The target is the tail terminator protein, in the sequence used here: MSSTFTAGMAFKKALFEAIKAIMAEIADTENVLVAPGMPGSFQPDEIIAVTALEVQQDFATMGNLRTREETLTVTVVFSCLIGGDETQELPAQERAFELLGRVERHVRMVDTTLGGVVRQCLLTGVQTDGQTPEEYLQAGRGVDVTATFTAQNRVRG

The starting binder is a nanobody, numbered sequentially along its chain: QVQLVESGGGLVQAGGSLRLSCAASGFTGDILIMAWYRQAPGKEREWVAAIRAKNDYTRYADSVKGRFTISRDNAKNTVYLQMNSLKPEDTAVYYCNVNEEISVNYMGEYWGQGTQVTVSA

Folding the sequences together gives this model.
Amino acid sequence: MSSTFTAGMAFKKALFEAIKAIMAEIADTENVLVAPGMPGSFQPDEIIAVTALEVQQDFATMGNLRTREETLTVTVVFSCLIGGDETQELPAQERAFELLGRVERHVRMVDTTLGGVVRQCLLTGVQTDGQTPEEYLQAGRGVDVTATFTAQNRVRG
Amino acid sequence: QVQLVESGGGLVQAGGSLRLSCAASGFTGDILIMAWYRQAPGKEREWVAAIRAKNDYTRYADSVKGRFTISRDNAKNTVYLQMNSLKPEDTAVYYCNVNEEISVNYMGEYWGQGTQVTVSA
Repeated sequence: MSSTFTAGMAFKKALFEAIKAIMAEIADTENVLVAPGMPGSFQPDEIIAVTALEVQQDFATMGNLRTREETLTVTVVFSCLIGGDETQELPAQERAFELLGRVERHVRMVDTTLGGVVRQCLLTGVQTDGQTPEEYLQAGRGVDVTATFTAQNRVRG
Repeated sequence: QVQLVESGGGLVQAGGSLRLSCAASGFTGDILIMAWYRQAPGKEREWVAAIRAKNDYTRYADSVKGRFTISRDNAKNTVYLQMNSLKPEDTAVYYCNVNEEISVNYMGEYWGQGTQVTVSA
């Protein structure tokens, strides 16, 4: 794929399209909403939001053939809301981790370069609050699971 | 400019029906979700129903399941809410809500001005 001063946007786009394809592969996940952000207002659903991009370049490689190493980080939020009371808290969290696991397995086992856009993409962080946000409580139980996918790339020229 | 225009509200007796419409225009991206919310006097706005533009997948609040049906015109950016078996507790201002994917980096969210639904005993 063509490269500019960074592969950051290409990485985010490739990961976004990969997640859409992964969710569409089977009936169990075909209705998961994959979007560039969380909807602005509360909507009980299964949502994967591909959000923030961070680009960091390392000048330490500059003196050798004008190359730069870059670390690209994309934040992906897995939000699954299940109707019911507090007994649904654990199942909702488990569903979010299940969806994350499908994406993680794909990038690790199937296409770690995302079609050659980056040299390597890996899950590098997972965070969750462990509680359903207050605005969701009337509709059910679910926590946001925030995942960090990090890619390495080399920029020349 | 994005515009959402609701219509179809009014006064109806308990047990009756109404059909709300929301015509959406002016989008630069792809519509993801069209939804209805409602707000009764002195209460917080609450979600009622949503439909996915891609495949017409629908979701409903428990309080309206079996009574309300959300749908959309396949060729138009118009969403409907068919409200049957109306109860006095359904009395509220009903708002149309749309979320669009503008780009890989941005979503837009838009609201209509609302349409009053009043259900009398």

All structures, and every verdict on whether a replacement strengthens, weakens or maintains binding, are computed rather than measured.

The first round puts leucine in place of both Arg52 and Tyr57 in the binder's CDR2. Arg52 forms a salt bridge with target Asp45, lies against target Leu33 and hydrogen-bonds to the backbone of target Asn31, a residue that Tyr57 also touches. The variant scores far below the starting design, which remains the parent, the best design so far. Neither leucine keeps a steady contact, probably because a short, nonpolar side chain has little to offer this polar patch.

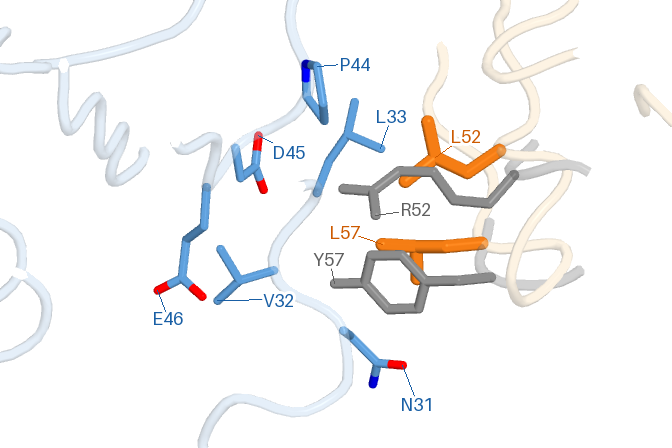
Leucine in place of Arg52 and Tyr57, with old side chains gray, new ones orange, and target residues, including Asn31, Leu33 and Asp45, blue. Here and below, any dashes link polar atoms that lie close in one sampled model; the text goes by what most predictions agree on, which may be fewer bonds.

Round two tries methionine in place of Ile33, a CDR1 residue resting against target Leu33 and Gln43. The result is superior by the score and becomes the parent. Met33 keeps only the Gln43 contact, but binder Leu32 now meets target Leu33, binder Glu44 reaches target Gln138, and binder Glu109 hydrogen-bonds to the backbone of target Gly40. The flexible, unbranched chain may let the surrounding interface settle more closely.

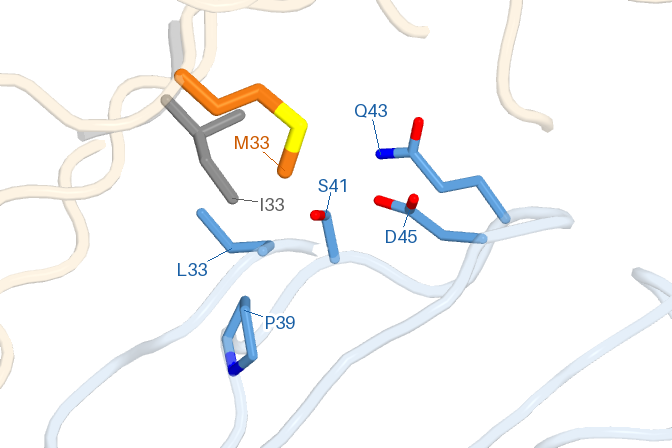
Methionine in place of Ile33, with target Leu33, Pro39 and Gln43.

In CDR3, round three sets phenylalanine in place of Val104 and aspartate in place of Asn105. On a target helix, the valine touches Lys12 and Phe16 and bonds to Lys12 through its backbone, while the asparagine touches Met9 and hydrogen-bonds to Lys12. The pair scores above the parent and is carried forward. Phe104 spreads across target Met9, Lys12, Lys13 and Phe16, and Asp105 forms a salt bridge with Lys12. Broader packing, charge pairing or both could account for the gain.

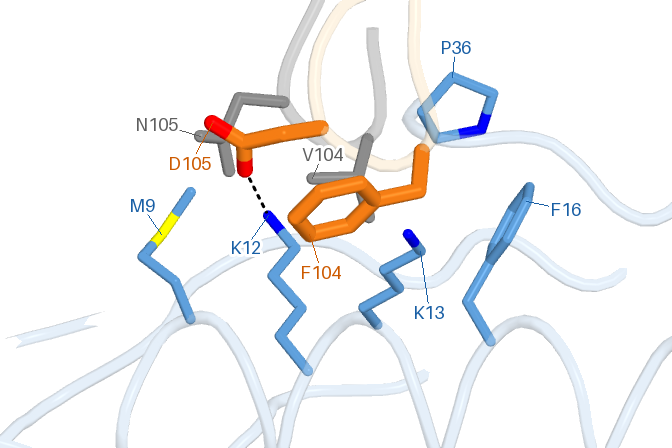
Phenylalanine in place of Val104 and aspartate in place of Asn105, with target Met9, Lys12, Lys13 and Phe16.

Round four has proline in place of Glu101, which extends from CDR3 over target Phe16 and Pro36 and pairs with the charge of target Lys20. This is expected to hurt greatly. Proline holds no stable contact, and the bridge from binder Arg52 to target Asp45 also disappears. Besides removing the charge, the rigid ring may distort the loop.

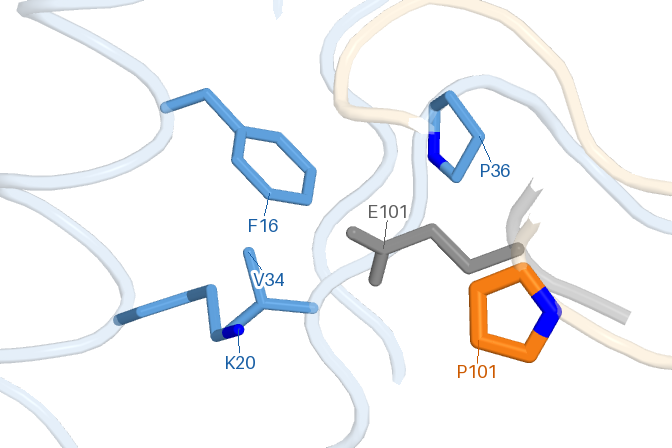
Proline in place of Glu101, with target Phe16, Lys20 and Pro36.

The fifth round uses phenylalanine in place of Tyr106, a CDR3 residue that only grazes target Pro36. It scores about level with the parent and is not adopted. The new ring is equally peripheral, suggesting that the tyrosine hydroxyl contributes little.

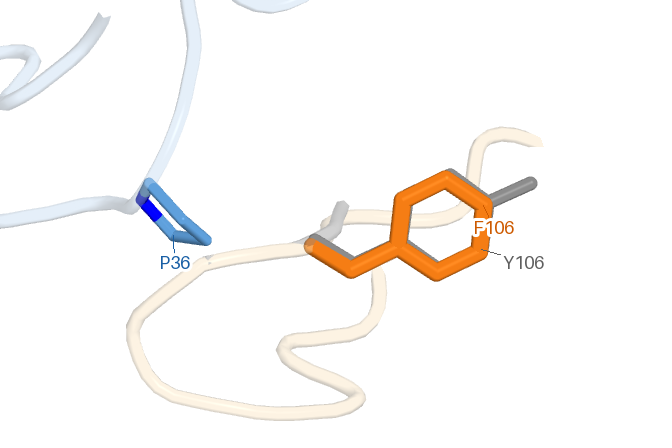
Phenylalanine in place of Tyr106, with target Pro36.

Round six combines valine in place of Phe104, which covers the target helix, with serine in place of Tyr106, at the fringe of target Pro36. The variant is inferior by the score. Valine touches target Lys13 and Phe16 but misses Met9 and Lys12, while serine stays marginal. Reduced helix coverage is the likelier cause, although a cost from removing the ring at 106 cannot be excluded.

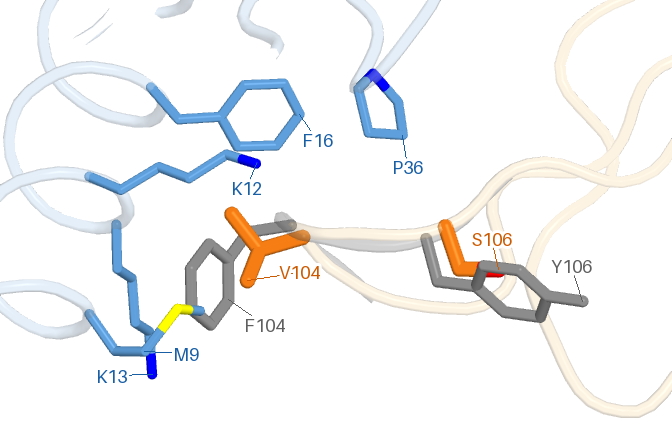
Valine in place of Phe104 and serine in place of Tyr106, with target Met9, Lys12, Phe16 and Pro36.

Round seven introduces methionine in place of Leu32 in CDR1 and tyrosine in place of Ala50 in CDR2. The leucine leans on target Leu33, and the alanine scarcely reaches target Gln43. Together the replacements score far below the parent. Met32 adds target Ala35, and Tyr50 meets target Phe42 and Pro44 and hydrogen-bonds to Asp45. However, the binder's framework Tyr37 loses its hydrogen bonds to target Ser41 and Gln43, so the added bulk may displace better interactions than it creates.

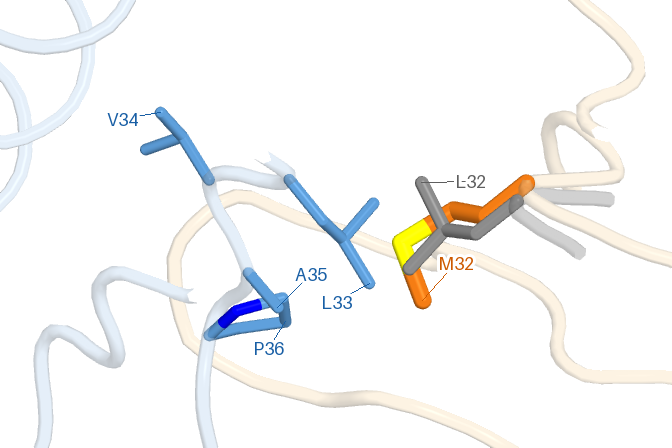
Methionine in place of Leu32, with target Leu33 and Ala35.

In round eight the binder carries glutamine in place of Met33, which touches target Gln43, and tryptophan in place of Glu101, the partner of target Phe16, Pro36 and Lys20. It is far inferior by the score. No reliable arrangement of the complex emerges, so contacts cannot explain the result, though tryptophan could not supply the glutamate's salt bridge.

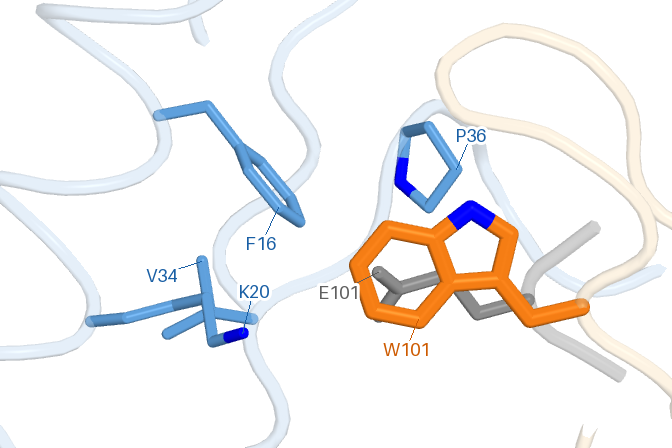
Tryptophan in place of Glu101, with target Phe16, Lys20 and Pro36.

Round nine puts valine in place of Tyr57, which lies on target Asn31, and serine in place of Glu109, a CDR3 residue hydrogen-bonded to target Ser41 and the Gly40 backbone. The combination is expected to hurt severely. Neither new residue engages the target steadily, presumably because both are too short, and fresh binder contacts with target Gln138 and Ala139 do not appear to compensate.

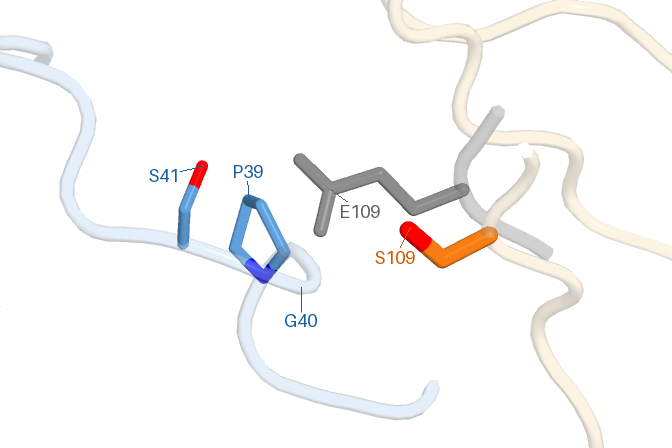
Serine in place of Glu109, with target Pro39, Gly40 and Ser41.

The tenth round tests threonine in place of Ser103 and tryptophan in place of Tyr106, CDR3 residues that merely brush target Pro36. The score is essentially unchanged, and the parent stays. Even the large tryptophan finds no firmer contact, which suggests that both positions lie at the rim of the interface.

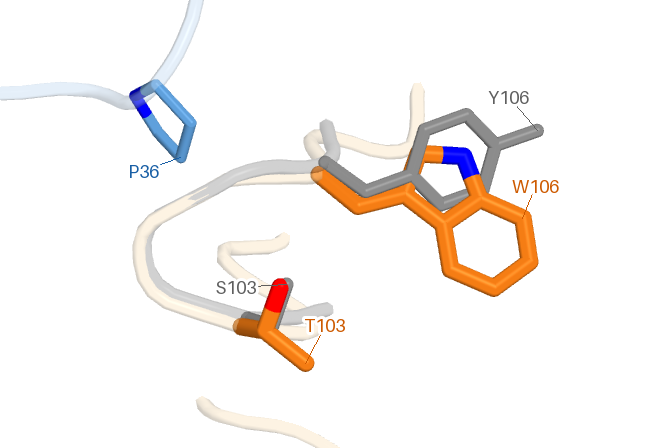
Threonine in place of Ser103 and tryptophan in place of Tyr106, with target Pro36.

Round eleven makes a single replacement, asparagine in place of Arg52, the CDR2 residue spanning target Asn31, Leu33 and Asp45. The design scores far below the parent. Asparagine hardly reaches Asn31 and Leu33 and has no salt bridge, and binder Tyr37 lets go of target Ser41. Polarity alone thus seems insufficient at a position that probably needs length and positive charge.

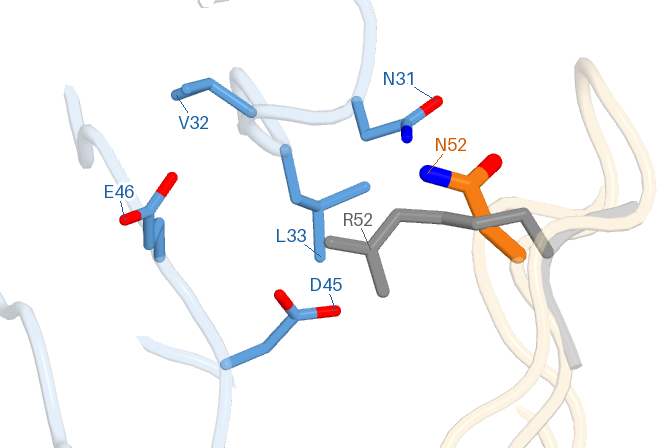
Asparagine in place of Arg52, with target Asn31, Leu33 and Asp45.

Round twelve pairs serine in place of Leu32 with leucine in place of Tyr57, binder residues that rest on target Leu33 and Asn31 respectively. The variant is much inferior by the score. Its placement on the target is too uncertain for contacts to be read, so lost packing at either position is only a conjecture.

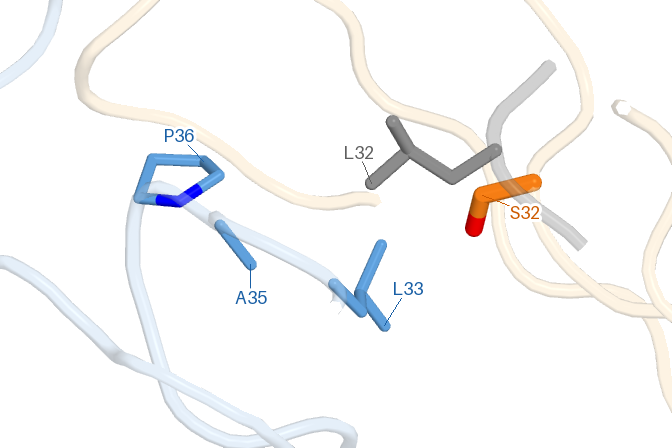
Serine in place of Leu32, with target Leu33, Ala35 and Pro36.

Round thirteen has glycine in place of Leu32, the neighbour of target Leu33, and aspartate in place of Asn55, which hydrogen-bonds from CDR2 to target Asn31. This is expected to hurt a great deal, and again no dependable complex is predicted. Glycine removes a nonpolar side chain and aspartate removes a hydrogen-bond donor, either of which might be costly.

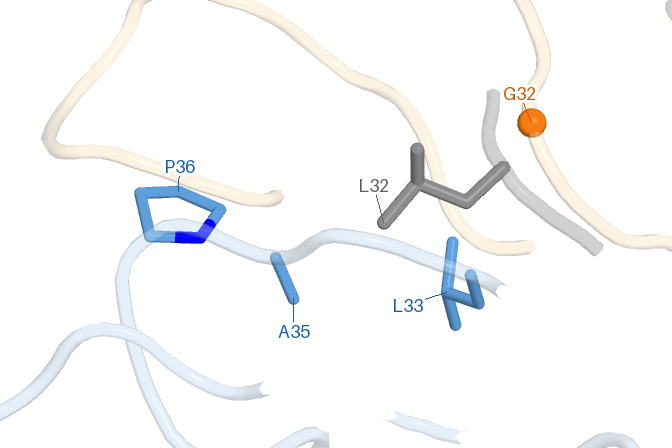
Glycine in place of Leu32, with target Leu33, Ala35 and Pro36.

Round fourteen sets phenylalanine in place of Leu32, beside target Leu33, and tyrosine in place of Asn99, a CDR3 residue just within reach of target Pro39. The pair scores far below the parent. Phe32 still meets Leu33, but Tyr99 only skims target Pro39 to Ser41, the binder shifts, and its Tyr37 leaves Ser41. One or both rings may be too large for the original fit.

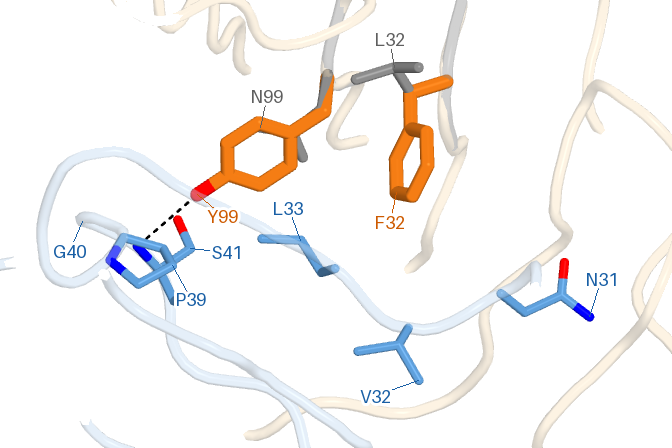
Phenylalanine in place of Leu32 and tyrosine in place of Asn99, with the old binder overlaid on the new pose near target Leu33, Pro39 and Ser41.

The fifteenth round puts histidine in place of Ala50, which lightly touches target Gln43, and lysine in place of Arg52, the partner of target Asn31, Leu33 and Asp45. The outcome is inferior by the score. Lysine preserves the salt bridge and backbone hydrogen bond but not the Leu33 packing. Histidine engages target Gln43 and Asp45, while binder Arg59 loses contacts with both. The cost may come from the missing arginine packing or from histidine competing with Arg59.

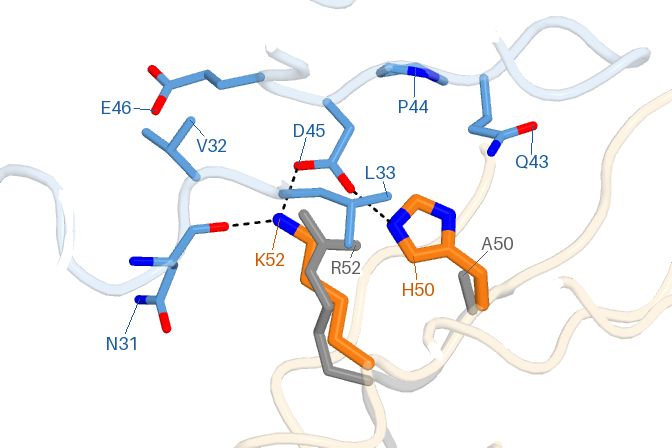
Histidine in place of Ala50 and lysine in place of Arg52, with target Asn31, Leu33, Gln43 and Asp45.

Round sixteen tries methionine in place of Leu32, against target Leu33, and valine in place of Met107, a CDR3 residue lying along the target loop from Pro36 to Pro39. These replacements are expected to hurt greatly. Met32 again adds target Ala35, whereas Val107 retains only target Pro36 and Gly37, and binder Trp111 parts from target Ser41. Valine may be too short, but Met32 also appears in round seven and could share the blame.

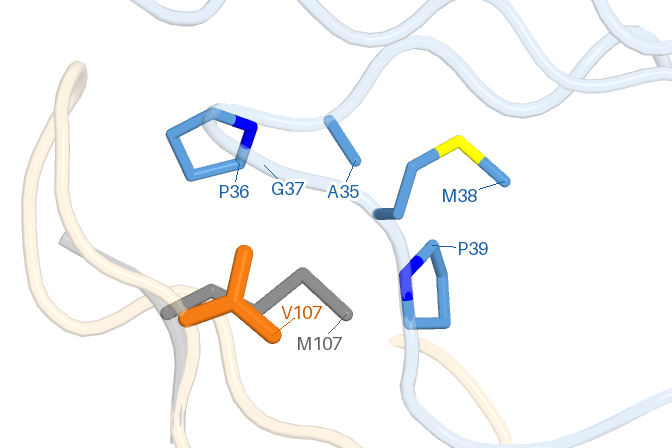
Valine in place of Met107, with target Pro36, Gly37, Met38 and Pro39.

Round seventeen combines threonine in place of Ser103 with phenylalanine in place of Tyr106, both on the outskirts of target Pro36. The variant roughly ties with the parent and is not kept. Its contacts at these positions remain faint, consistent with their tolerating conservative replacements.

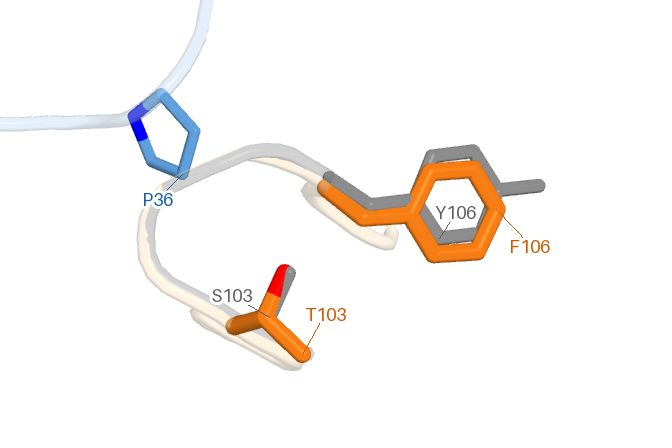
Threonine in place of Ser103 and phenylalanine in place of Tyr106, with target Pro36.

Round eighteen puts leucine in place of both Asn99, which grazes target Pro39, and Met107, which follows the target from Pro36 to Pro39. The design scores above the parent and succeeds it. Leu99 sits against Pro39, while Leu107 gives up target Met38 but keeps Pro36, Gly37 and Pro39. Binder Leu32 and Glu109 also gain contacts with target Ala35 and Pro39 respectively. Medium-sized nonpolar chains plausibly suit the proline rings, though neither leucine can be credited separately.

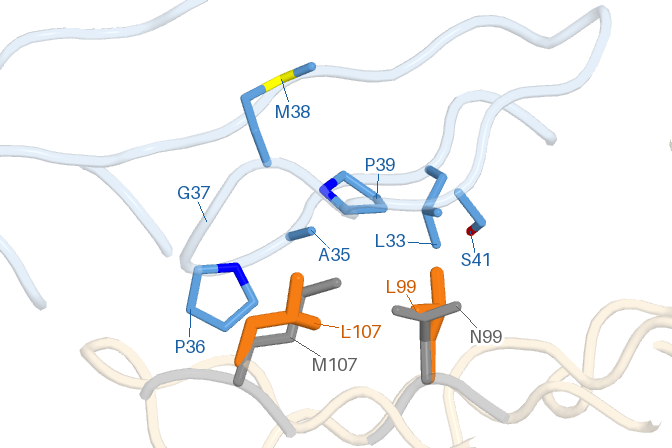
Leucine in place of Asn99 and Met107, with target Pro36, Gly37, Met38 and Pro39.

The best design overall therefore carries Met33, Leu99, Phe104, Asp105 and Leu107. It scores far above the start, has a confidently predicted interface, and reads: QVQLVESGGGLVQAGGSLRLSCAASGFTGDILMMAWYRQAPGKEREWVAAIRAKNDYTRYADSVKGRFTISRDNAKNTVYLQMNSLKPEDTAVYYCNVLEEISFDYLGEYWGQGTQVTVSA

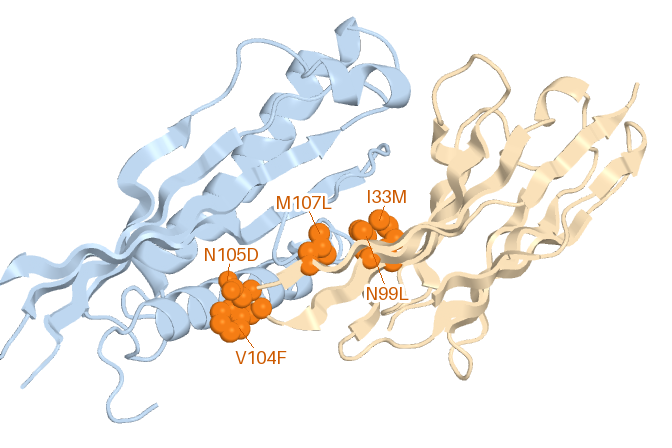
The final complex, with the target pale blue, the binder pale orange and side chains that differ from the start as orange spheres.

The predictions favor a binder that packs nonpolar side chains against the target's helix and proline-bearing loop while matching the charges around them. On the helix, the preferred arrangement is an aromatic ring at binder position 104 with acidic residues at 101 and 105, facing target Lys20 and Lys12 respectively. Along the loop, it is leucine at binder positions 99 and 107 and methionine at 33, together with hydrogen bonds from binder Glu109 and Tyr37 around target Ser41. In CDR2, the predictions favor a long, positive side chain at 52, ideally arginine, opposite target Asp45, with binder Asn55 and Tyr57 retained beside target Asn31. Single replacements support the preferences at 33, 52 and 101, whereas the others rest on paired replacements or modelled contacts.

The same predictions argue against short, neutral residues at binder position 52 and proline at 101. Less directly, they discourage shortening 57, 104, 107 or 109, putting rings at 50 or 99, and exchanging Leu32. Conservative replacements at 103 and 106 are expected to make little difference, and new contacts are not favored when they come at the expense of the hydrogen bonds along the target's loop.